Target, DUF1311 domain-containing protein from Synechococcales: MRHVLTLSLACCWLTAPVMAAEVEACRNLLEQRNALAEQAMKAEIALVRTTRERICPVLSQQADGANANDHNETTIDYQALIECRRKAEEQLLRSRRVFYVNIQQFRFYTAAGAKLARQADGLMQQMQDQECPQLR

Starting minibinder: MKKIPFAFNIDGRSFYEDSVEGGKIYIKALLIKYGVSKEEQKKILKKFDELAEKSIDLLAEYIEKVLKKLDIEVVNVEKIGSFIVVTVKEKEKK

Here is the predicted structure of the unmutated complex.
Amino acid sequence: MRHVLTLSLACCWLTAPVMAAEVEACRNLLEQRNALAEQAMKAEIALVRTTRERICPVLSQQADGANANDHNETTIDYQALIECRRKAEEQLLRSRRVFYVNIQQFRFYTAAGAKLARQADGLMQQMQDQECPQLR
Amino acid sequence: MKKIPFAFNIDGRSFYEDSVEGGKIYIKALLIKYGVSKEEQKKILKKFDELAEKSIDLLAEYIEKVLKKLDIEVVNVEKIGSFIVVTVKEKEKK
Repeated sequence: MRHVLTLSLACCWLTAPVMAAEVEACRNLLEQRNALAEQAMKAEIALVRTTRERICPVLSQQADGANANDHNETTIDYQALIECRRKAEEQLLRSRRVFYVNIQQFRFYTAAGAKLARQADGLMQQMQDQECPQLR
Repeated sequence: MKKIPFAFNIDGRSFYEDSVEGGKIYIKALLIKYGVSKEEQKKILKKFDELAEKSIDLLAEYIEKVLKKLDIEVVNVEKIGSFIVVTVKEKEKK
């Protein structure tokens, strides 16, 4: 009979190490997901940059870097720059085909990043399925 | 000067940048679109630069705070690896 009380106290102690192990496992999943998502986005940014440089003048360092005191000097330049970059993105997606879509963020991936993005979203689903806490 | 990669989605269009200057292009464009005064734009972009030198986490939080004050749907602002990921949509018609 006295061993039953001891077992109850031991259960409280055992749950603390188990909870720490669950948080660590969830943190590892989050780190893996973030690495894959980052690699997917890096692969896509390289393609977007190439398309943008072919179609649009490179004004990013000139649009803001020409004079820090003239942020509104070329309001038309900012809108035209964004519109050209939108057209470059559309051309990229039409020419290379969309292979994966992250529906939550409306983010489109070509073959360059699609496998990595799909794998990253699979890890997010796994974290959700095992009820990982919000990690910070 | 600092290399901070951004992934924007604005009204269903993806934009990638790999510099603070690149990221500011889209932030300024949104501020202009939603009628933020030139004085306030200057303050916001200055704060953007200051936080970019201090902490990417603080910068992401500030971006979300700024965008939530606009009449725009902020779907997501988060840090993923080294990326600041920003997703916004125009709010539904009345």

All structures and binding outcomes described here were predicted computationally, not measured.

## Design 1

With binder mutations p.Ala7Leu, p.Phe15Trp, p.Lys24Asn and p.Glu78Ala, this design scored below its parent, the best design so far (here the starting binder). On strand 1, Leu7 exchanged a backbone hydrogen bond to target Arg107 for packing against Met41 and Phe106. On strand 2, the larger Trp15 left target Ile82 and Arg86 for Val48, Ala88 and Glu89, and the pose shifted. Ala78 lost the salt bridge to target Arg33, while position 24 remained without a stable partner.

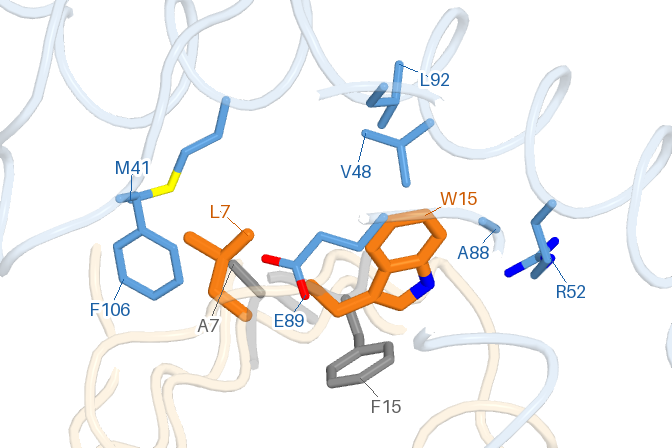
p.Phe15Trp and p.Ala7Leu near target Met41, Val48, Glu89 and Phe106, with old side chains gray, new ones orange and target residues blue. Each close-up shows one of several predicted models, with close polar atoms joined by dashes; only those that persist from model to model count as bonds in the text.

## Design 2

The combination p.Arg13Tyr, p.Glu17Ser, p.Asp18Trp and p.Ala29Leu scored far below the parent. No reliable binding arrangement was predicted. Binder Glu17 had formed salt bridges with target Arg52 and Arg85, and neighboring Asp18 with Arg49, so removing both acids from this positive patch was a plausible cause.

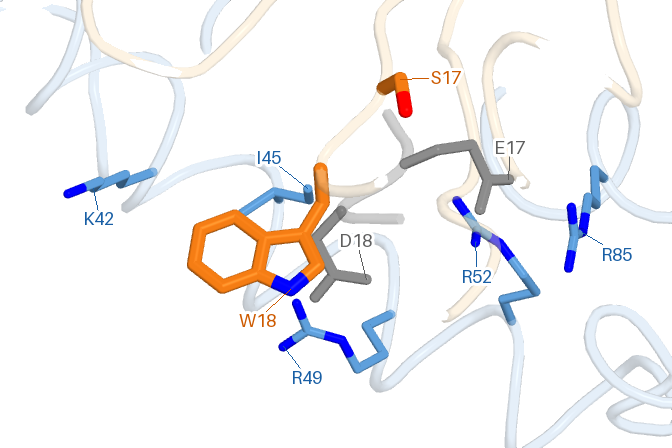
p.Asp18Trp and p.Glu17Ser overlaid on the parent's pose, near target Arg49, Arg52 and Arg85.

## Design 3

Two strand 4 mutations, p.Phe83Tyr and p.Val85Tyr, gave a design that scored below the parent. Tyr83 kept target Glu38 and Met41 but exchanged Lys42 for Ala37. Tyr85 left target Met41 to reach Gln105 and Arg107, and binder Ile80 also lost Met41. Poorer nonpolar coverage of this methionine may have outweighed the new contacts.

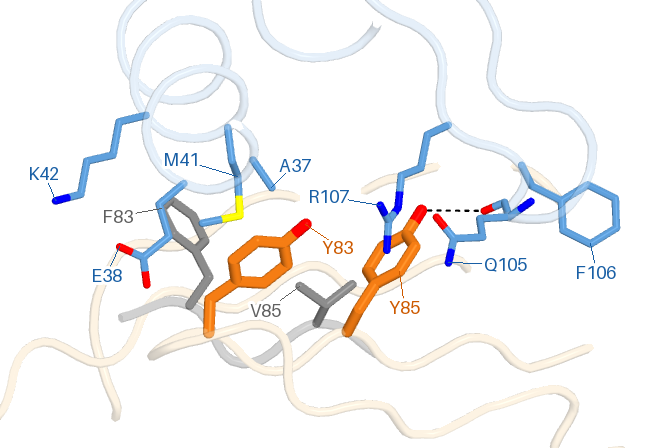
p.Phe83Tyr and p.Val85Tyr with target Glu38, Met41, Gln105 and Arg107.

## Design 4

The pair p.Tyr16Phe and p.Glu21Ile scored about level with the parent and was not kept. On strand 2, Phe16 retained most of the tyrosine's packing, against target Met41, Glu44 and Ile45, suggesting that the ring mattered more than the hydroxyl. Ile21 in helix 1 gained target Ala63 and Asn67, but the pose shifted and the salt bridge to target Arg33 disappeared.

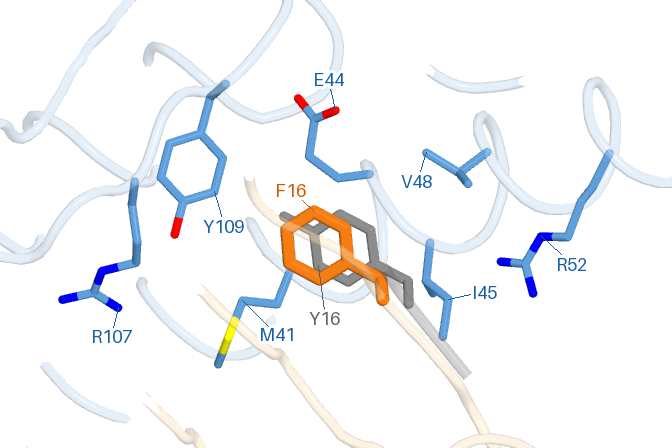
p.Tyr16Phe beside target Met41, Glu44, Ile45 and Val48.

## Design 5

Introducing p.Glu17Tyr and p.Ile32Tyr left the design scoring below the parent. Tyr17 lay against target Arg52 and Arg85 and hydrogen-bonded to the latter, but a neutral ring could not reproduce the two salt bridges. Binder position 32 had no persistent contact before or after, making the lost charge the likelier explanation.

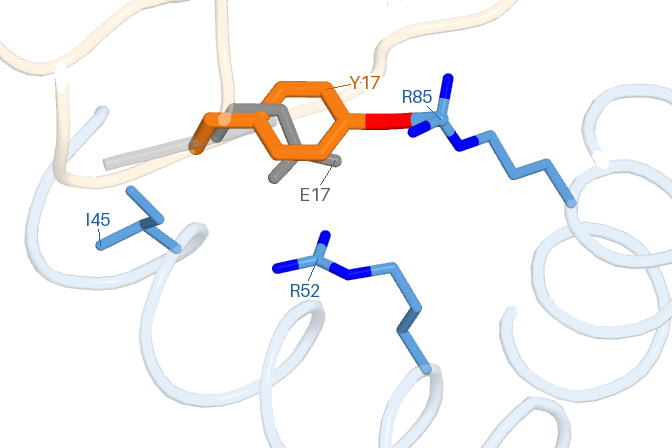
p.Glu17Tyr beside target Arg52 and Arg85.

## Design 6

The design carrying p.Ile25Ala and p.Phe83Met scored below the parent. In helix 1, Ile25 had covered target Tyr78, Leu81 and Ile82, whereas the short alanine reached only Tyr78. Met83 lost the ring's contact with target Lys42. Either reduction in packing could have contributed.

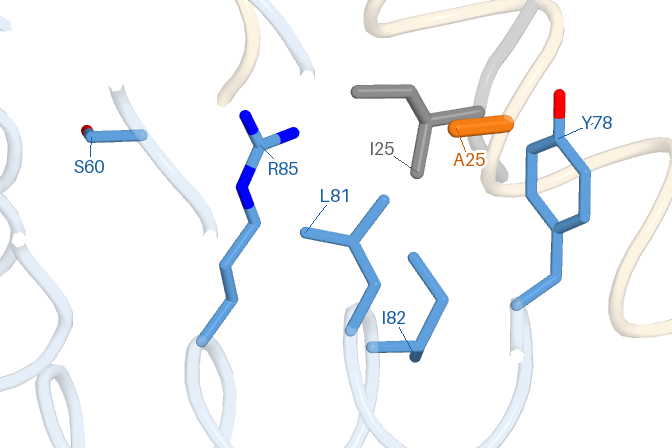
p.Ile25Ala facing target Tyr78, Leu81 and Ile82.

## Design 7

Together, p.Phe8Lys, p.Phe15Gln, p.Glu17Lys and p.Glu78Arg scored far below the parent. The prediction gave no dependable pose. Two binder acids that had paired with target Arg33, Arg52 and Arg85 became positive, which probably introduced repulsion. The binder also lost the Phe15 ring that had rested on target Ile82, Arg85 and Arg86.

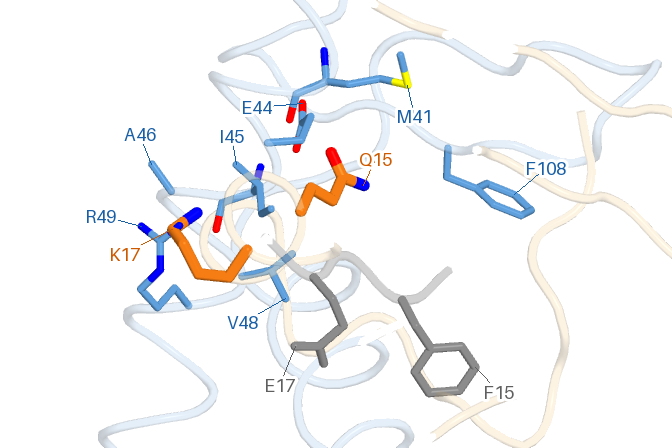
p.Glu17Lys and p.Phe15Gln overlaid on the parent's pose, with target Ile45, Val48 and Arg49.

## Design 8

With p.Ala7Glu, p.Ser14Tyr, p.Ile80His and p.Phe83Tyr, the design scored below the parent. Glu7 formed a salt bridge with target Arg107, and Tyr14 on strand 2 lay along the target's Gln105–Arg107 loop. However, the pose shifted, and His80 and Tyr83 only grazed the target helix bearing Met41, where their more hydrophobic predecessors had packed.

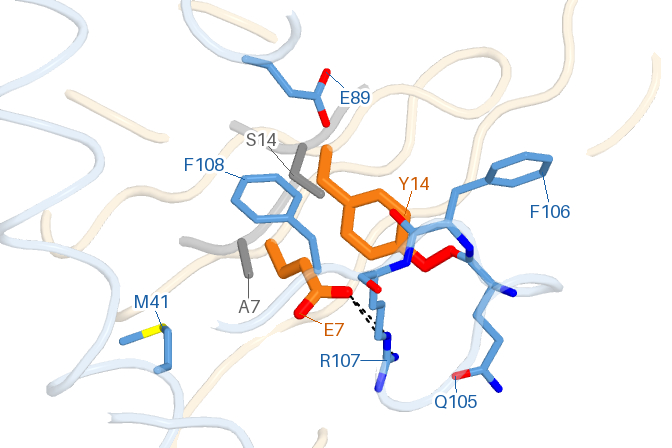
p.Ser14Tyr and p.Ala7Glu near target Glu89, Phe106 and Arg107.

## Design 9

The mutations p.Glu17Pro and p.Ile80Glu scored below the parent. On strand 3, Glu80 traded packing against target Asn34 and Met41 for salt bridges with Arg33 and Arg107. Pro17 touched target Ile45 but lost both salt bridges, and proline generally suits a strand poorly. In the shifted pose, binder Tyr16 also left target Met41 and Ile45.

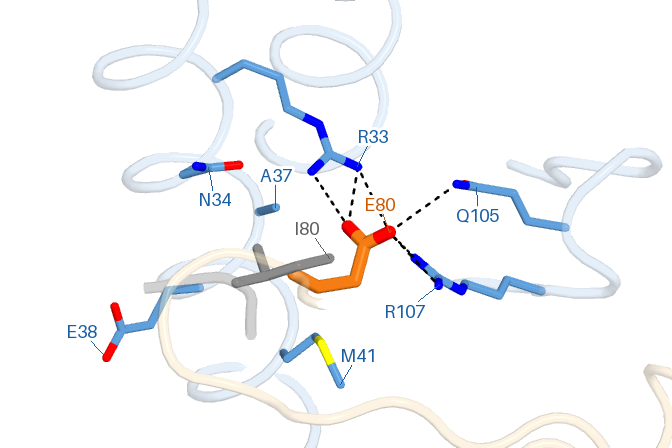
p.Ile80Glu among target Arg33, Asn34, Met41 and Arg107.

## Design 10

Combining p.Glu17Arg with p.Ile32Pro produced a design that scored below the parent. Arg17 contacted target Arg107 and Phe108 instead of Arg52 and Arg85, consistent with repulsion from the former partners. Pro32 made no lasting contact, although it may have disturbed binder helix 1.

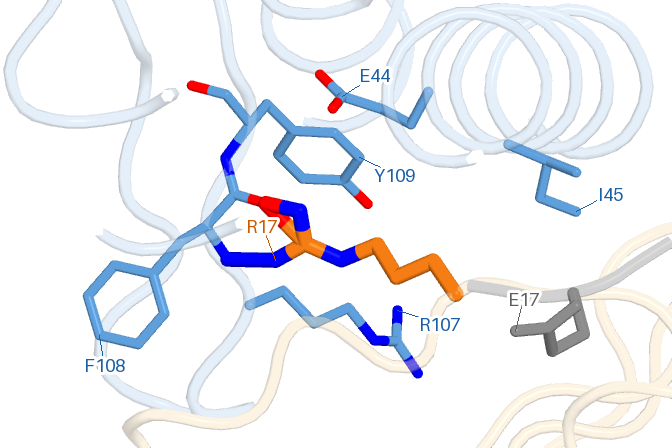
p.Glu17Arg near target Arg107 and Phe108, with the parent overlaid on the new pose.

## Design 11

The set p.Lys2Glu, p.Ala7Leu, p.Arg13Tyr and p.Lys24Leu scored above the parent and replaced it. On strand 2, Arg13 had paired with target Glu90 but sat near the like-charged Arg86. Tyr13 removed that apparent conflict, packed against Arg86, Glu89 and Glu90, and hydrogen-bonded to Glu90. Leu7 covered target Met41 and Phe106, while Glu2 and Leu24 made little or no contact. Leu7 and Tyr13 were the likely contributors, though neither was tested alone and each had appeared in a lower-scoring combination.

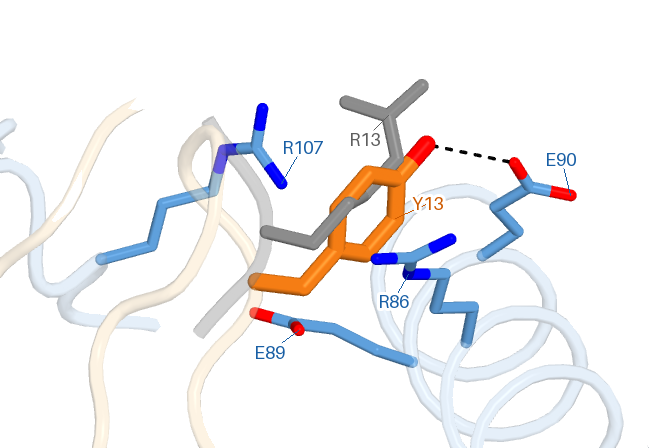
p.Arg13Tyr against target Arg86, Glu89 and Glu90.

## Design 12

Adding p.Pro5Tyr and p.Ser14Gln gave a design that scored above the parent, and both were carried forward. On strand 1, Tyr5 reached target Lys42 and Ile45, where proline had made no regular contact. Gln14 kept the serine's backbone hydrogen bond to target Glu89, and its longer side chain added packing against Arg107 and Phe108 and a hydrogen bond to the Phe108 backbone. Either extension of the interface could explain the gain.

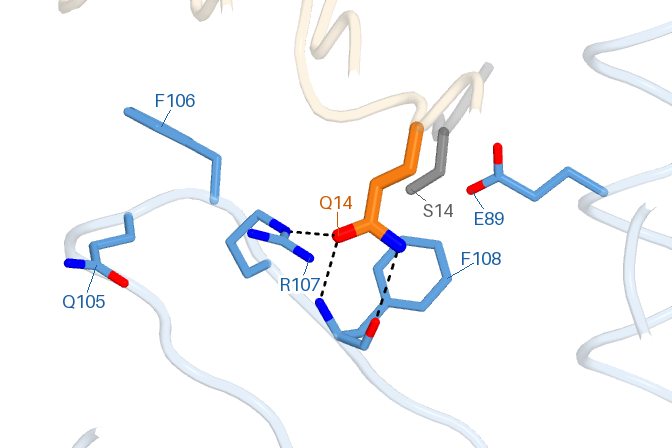
p.Ser14Gln between target Glu89, Arg107 and Phe108.

## Design 13

The substitutions p.Leu7Ile and p.Gln14Glu scored far below the parent. Ile7 kept target Met41 but lost Arg107. Glu14 formed a salt bridge with target Arg107, but lost its hydrogen bonds to Glu89 and Phe108 and placed a negative charge near Glu89. This site between opposite charges appeared to suit a neutral amide better than an acid.

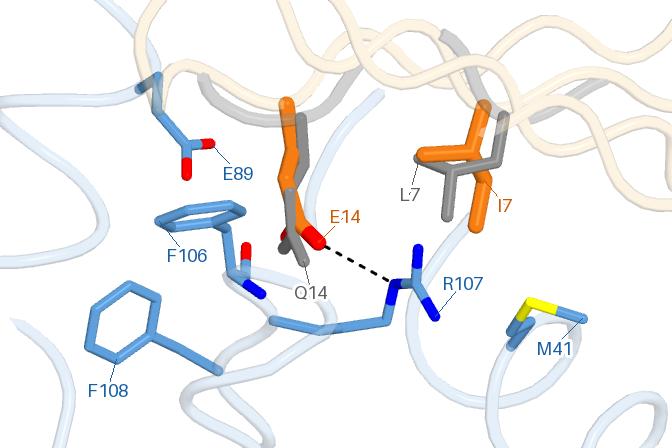
p.Gln14Glu and p.Leu7Ile with target Met41, Glu89, Arg107 and Phe108.

## Design 14

With p.Leu7Gly, p.Gln14Met, p.Tyr16Phe and p.Tyr26Phe, the design scored below the parent. Gly7 lost its target contacts, and Met14 retained only packing against target Arg107. In helix 1, Phe26 still touched target Ile82 but lacked the hydroxyl that had bonded to Arg52 and Arg85. These losses seemed likelier causes than Phe16, which design 4 had tolerated.

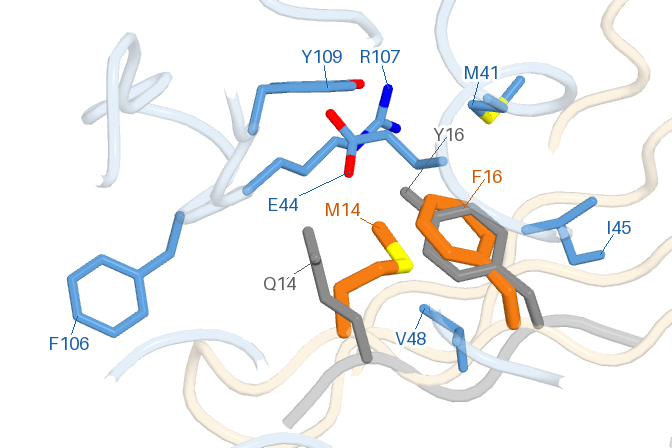
p.Tyr16Phe and p.Gln14Met near target Met41, Ile45 and Arg107.

## Design 15

Two helix 1 mutations, p.Leu24Lys and p.Lys28Val, scored above the parent and were retained. Restoring lysine at position 24 added a hydrogen bond to target Asn69. Val28 kept the packing against target Tyr78 but gave up a hydrogen bond to it and a salt bridge with Glu73. These contacts did not clearly explain the improvement.

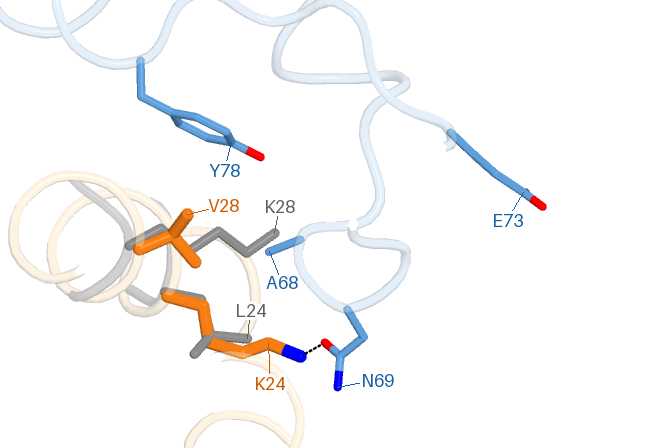
p.Lys28Val and p.Leu24Lys near target Asn69, Glu73 and Tyr78.

## Design 16

The pair p.Ile32Lys and p.Phe83His scored below the parent. Binder Ile32 had by now come to rest on target Tyr78, and lysine lost this contact. His83 touched the same target residues as phenylalanine, Glu38, Met41 and Lys42, but its smaller, more polar ring may have covered them less well.

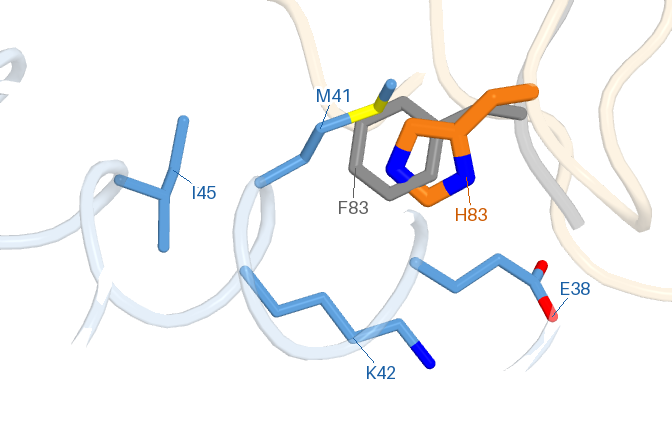
p.Phe83His against target Glu38, Met41 and Lys42.

## Design 17

The design with p.Glu17Trp and p.Lys24Thr scored far below the parent. Trp17 packed against target Arg85 but forfeited the salt bridges to it and to Arg52. Thr24 lost the hydrogen bond to target Asn69. Given the earlier results at binder position 17, the missing acid was probably the greater cost.

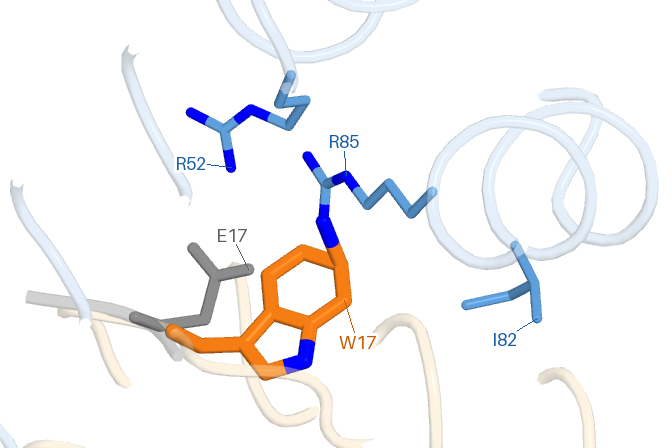
p.Glu17Trp beside target Arg52, Ile82 and Arg85.

## Final design and target preferences

Design 15 was the best overall and scored far above the starting binder, with a confidently predicted interface. Its net mutations were p.Lys2Glu, p.Pro5Tyr, p.Ala7Leu, p.Arg13Tyr, p.Ser14Gln and p.Lys28Val.

Final sequence: MEKIYFLFNIDGYQFYEDSVEGGKIYIVALLIKYGVSKEEQKKILKKFDELAEKSIDLLAEYIEKVLKKLDIEVVNVEKIGSFIVVTVKEKEKK

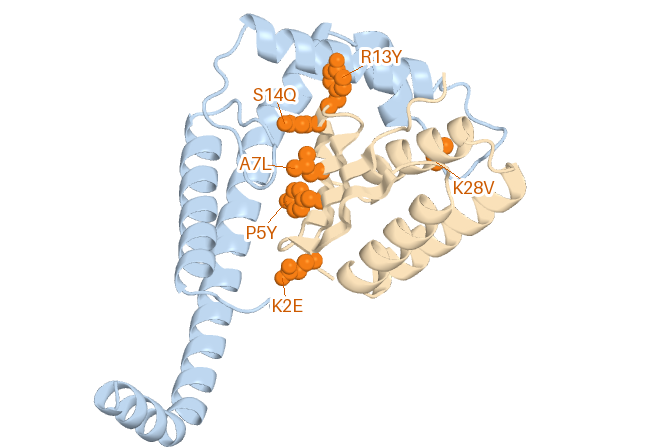
The final complex, with the target pale blue, the binder pale orange and side chains differing from the start as orange spheres.

Mutations were always combined, so preferences at single positions remained inferences. The predictions favored acids facing the target's arginine patch: binder Glu17 for Arg52 and Arg85, supported by the Tyr26 hydroxyl, and Asp18 for Arg49. Every design that replaced Glu17 scored below its parent.

They also favored nonpolar or aromatic binder side chains on two helical surfaces. Tyr5, Leu7, Tyr16, Ile80, Phe83 and Val85 covered the target's Met41–Ile45 region, while Phe15, Ile25, Val28 and Ile32 covered its Tyr78–Ile82 region. Near the mixed charges of target Arg86, Glu89, Glu90 and Arg107, the predictions preferred neutral hydrogen-bonding residues, binder Tyr13 and Gln14.

The binder changes to avoid, on these predictions, were loss or reversal of the charge at position 17, an acid at 14, replacement of Phe15 or Phe83, and smaller or more polar residues at 7, 25 and 80.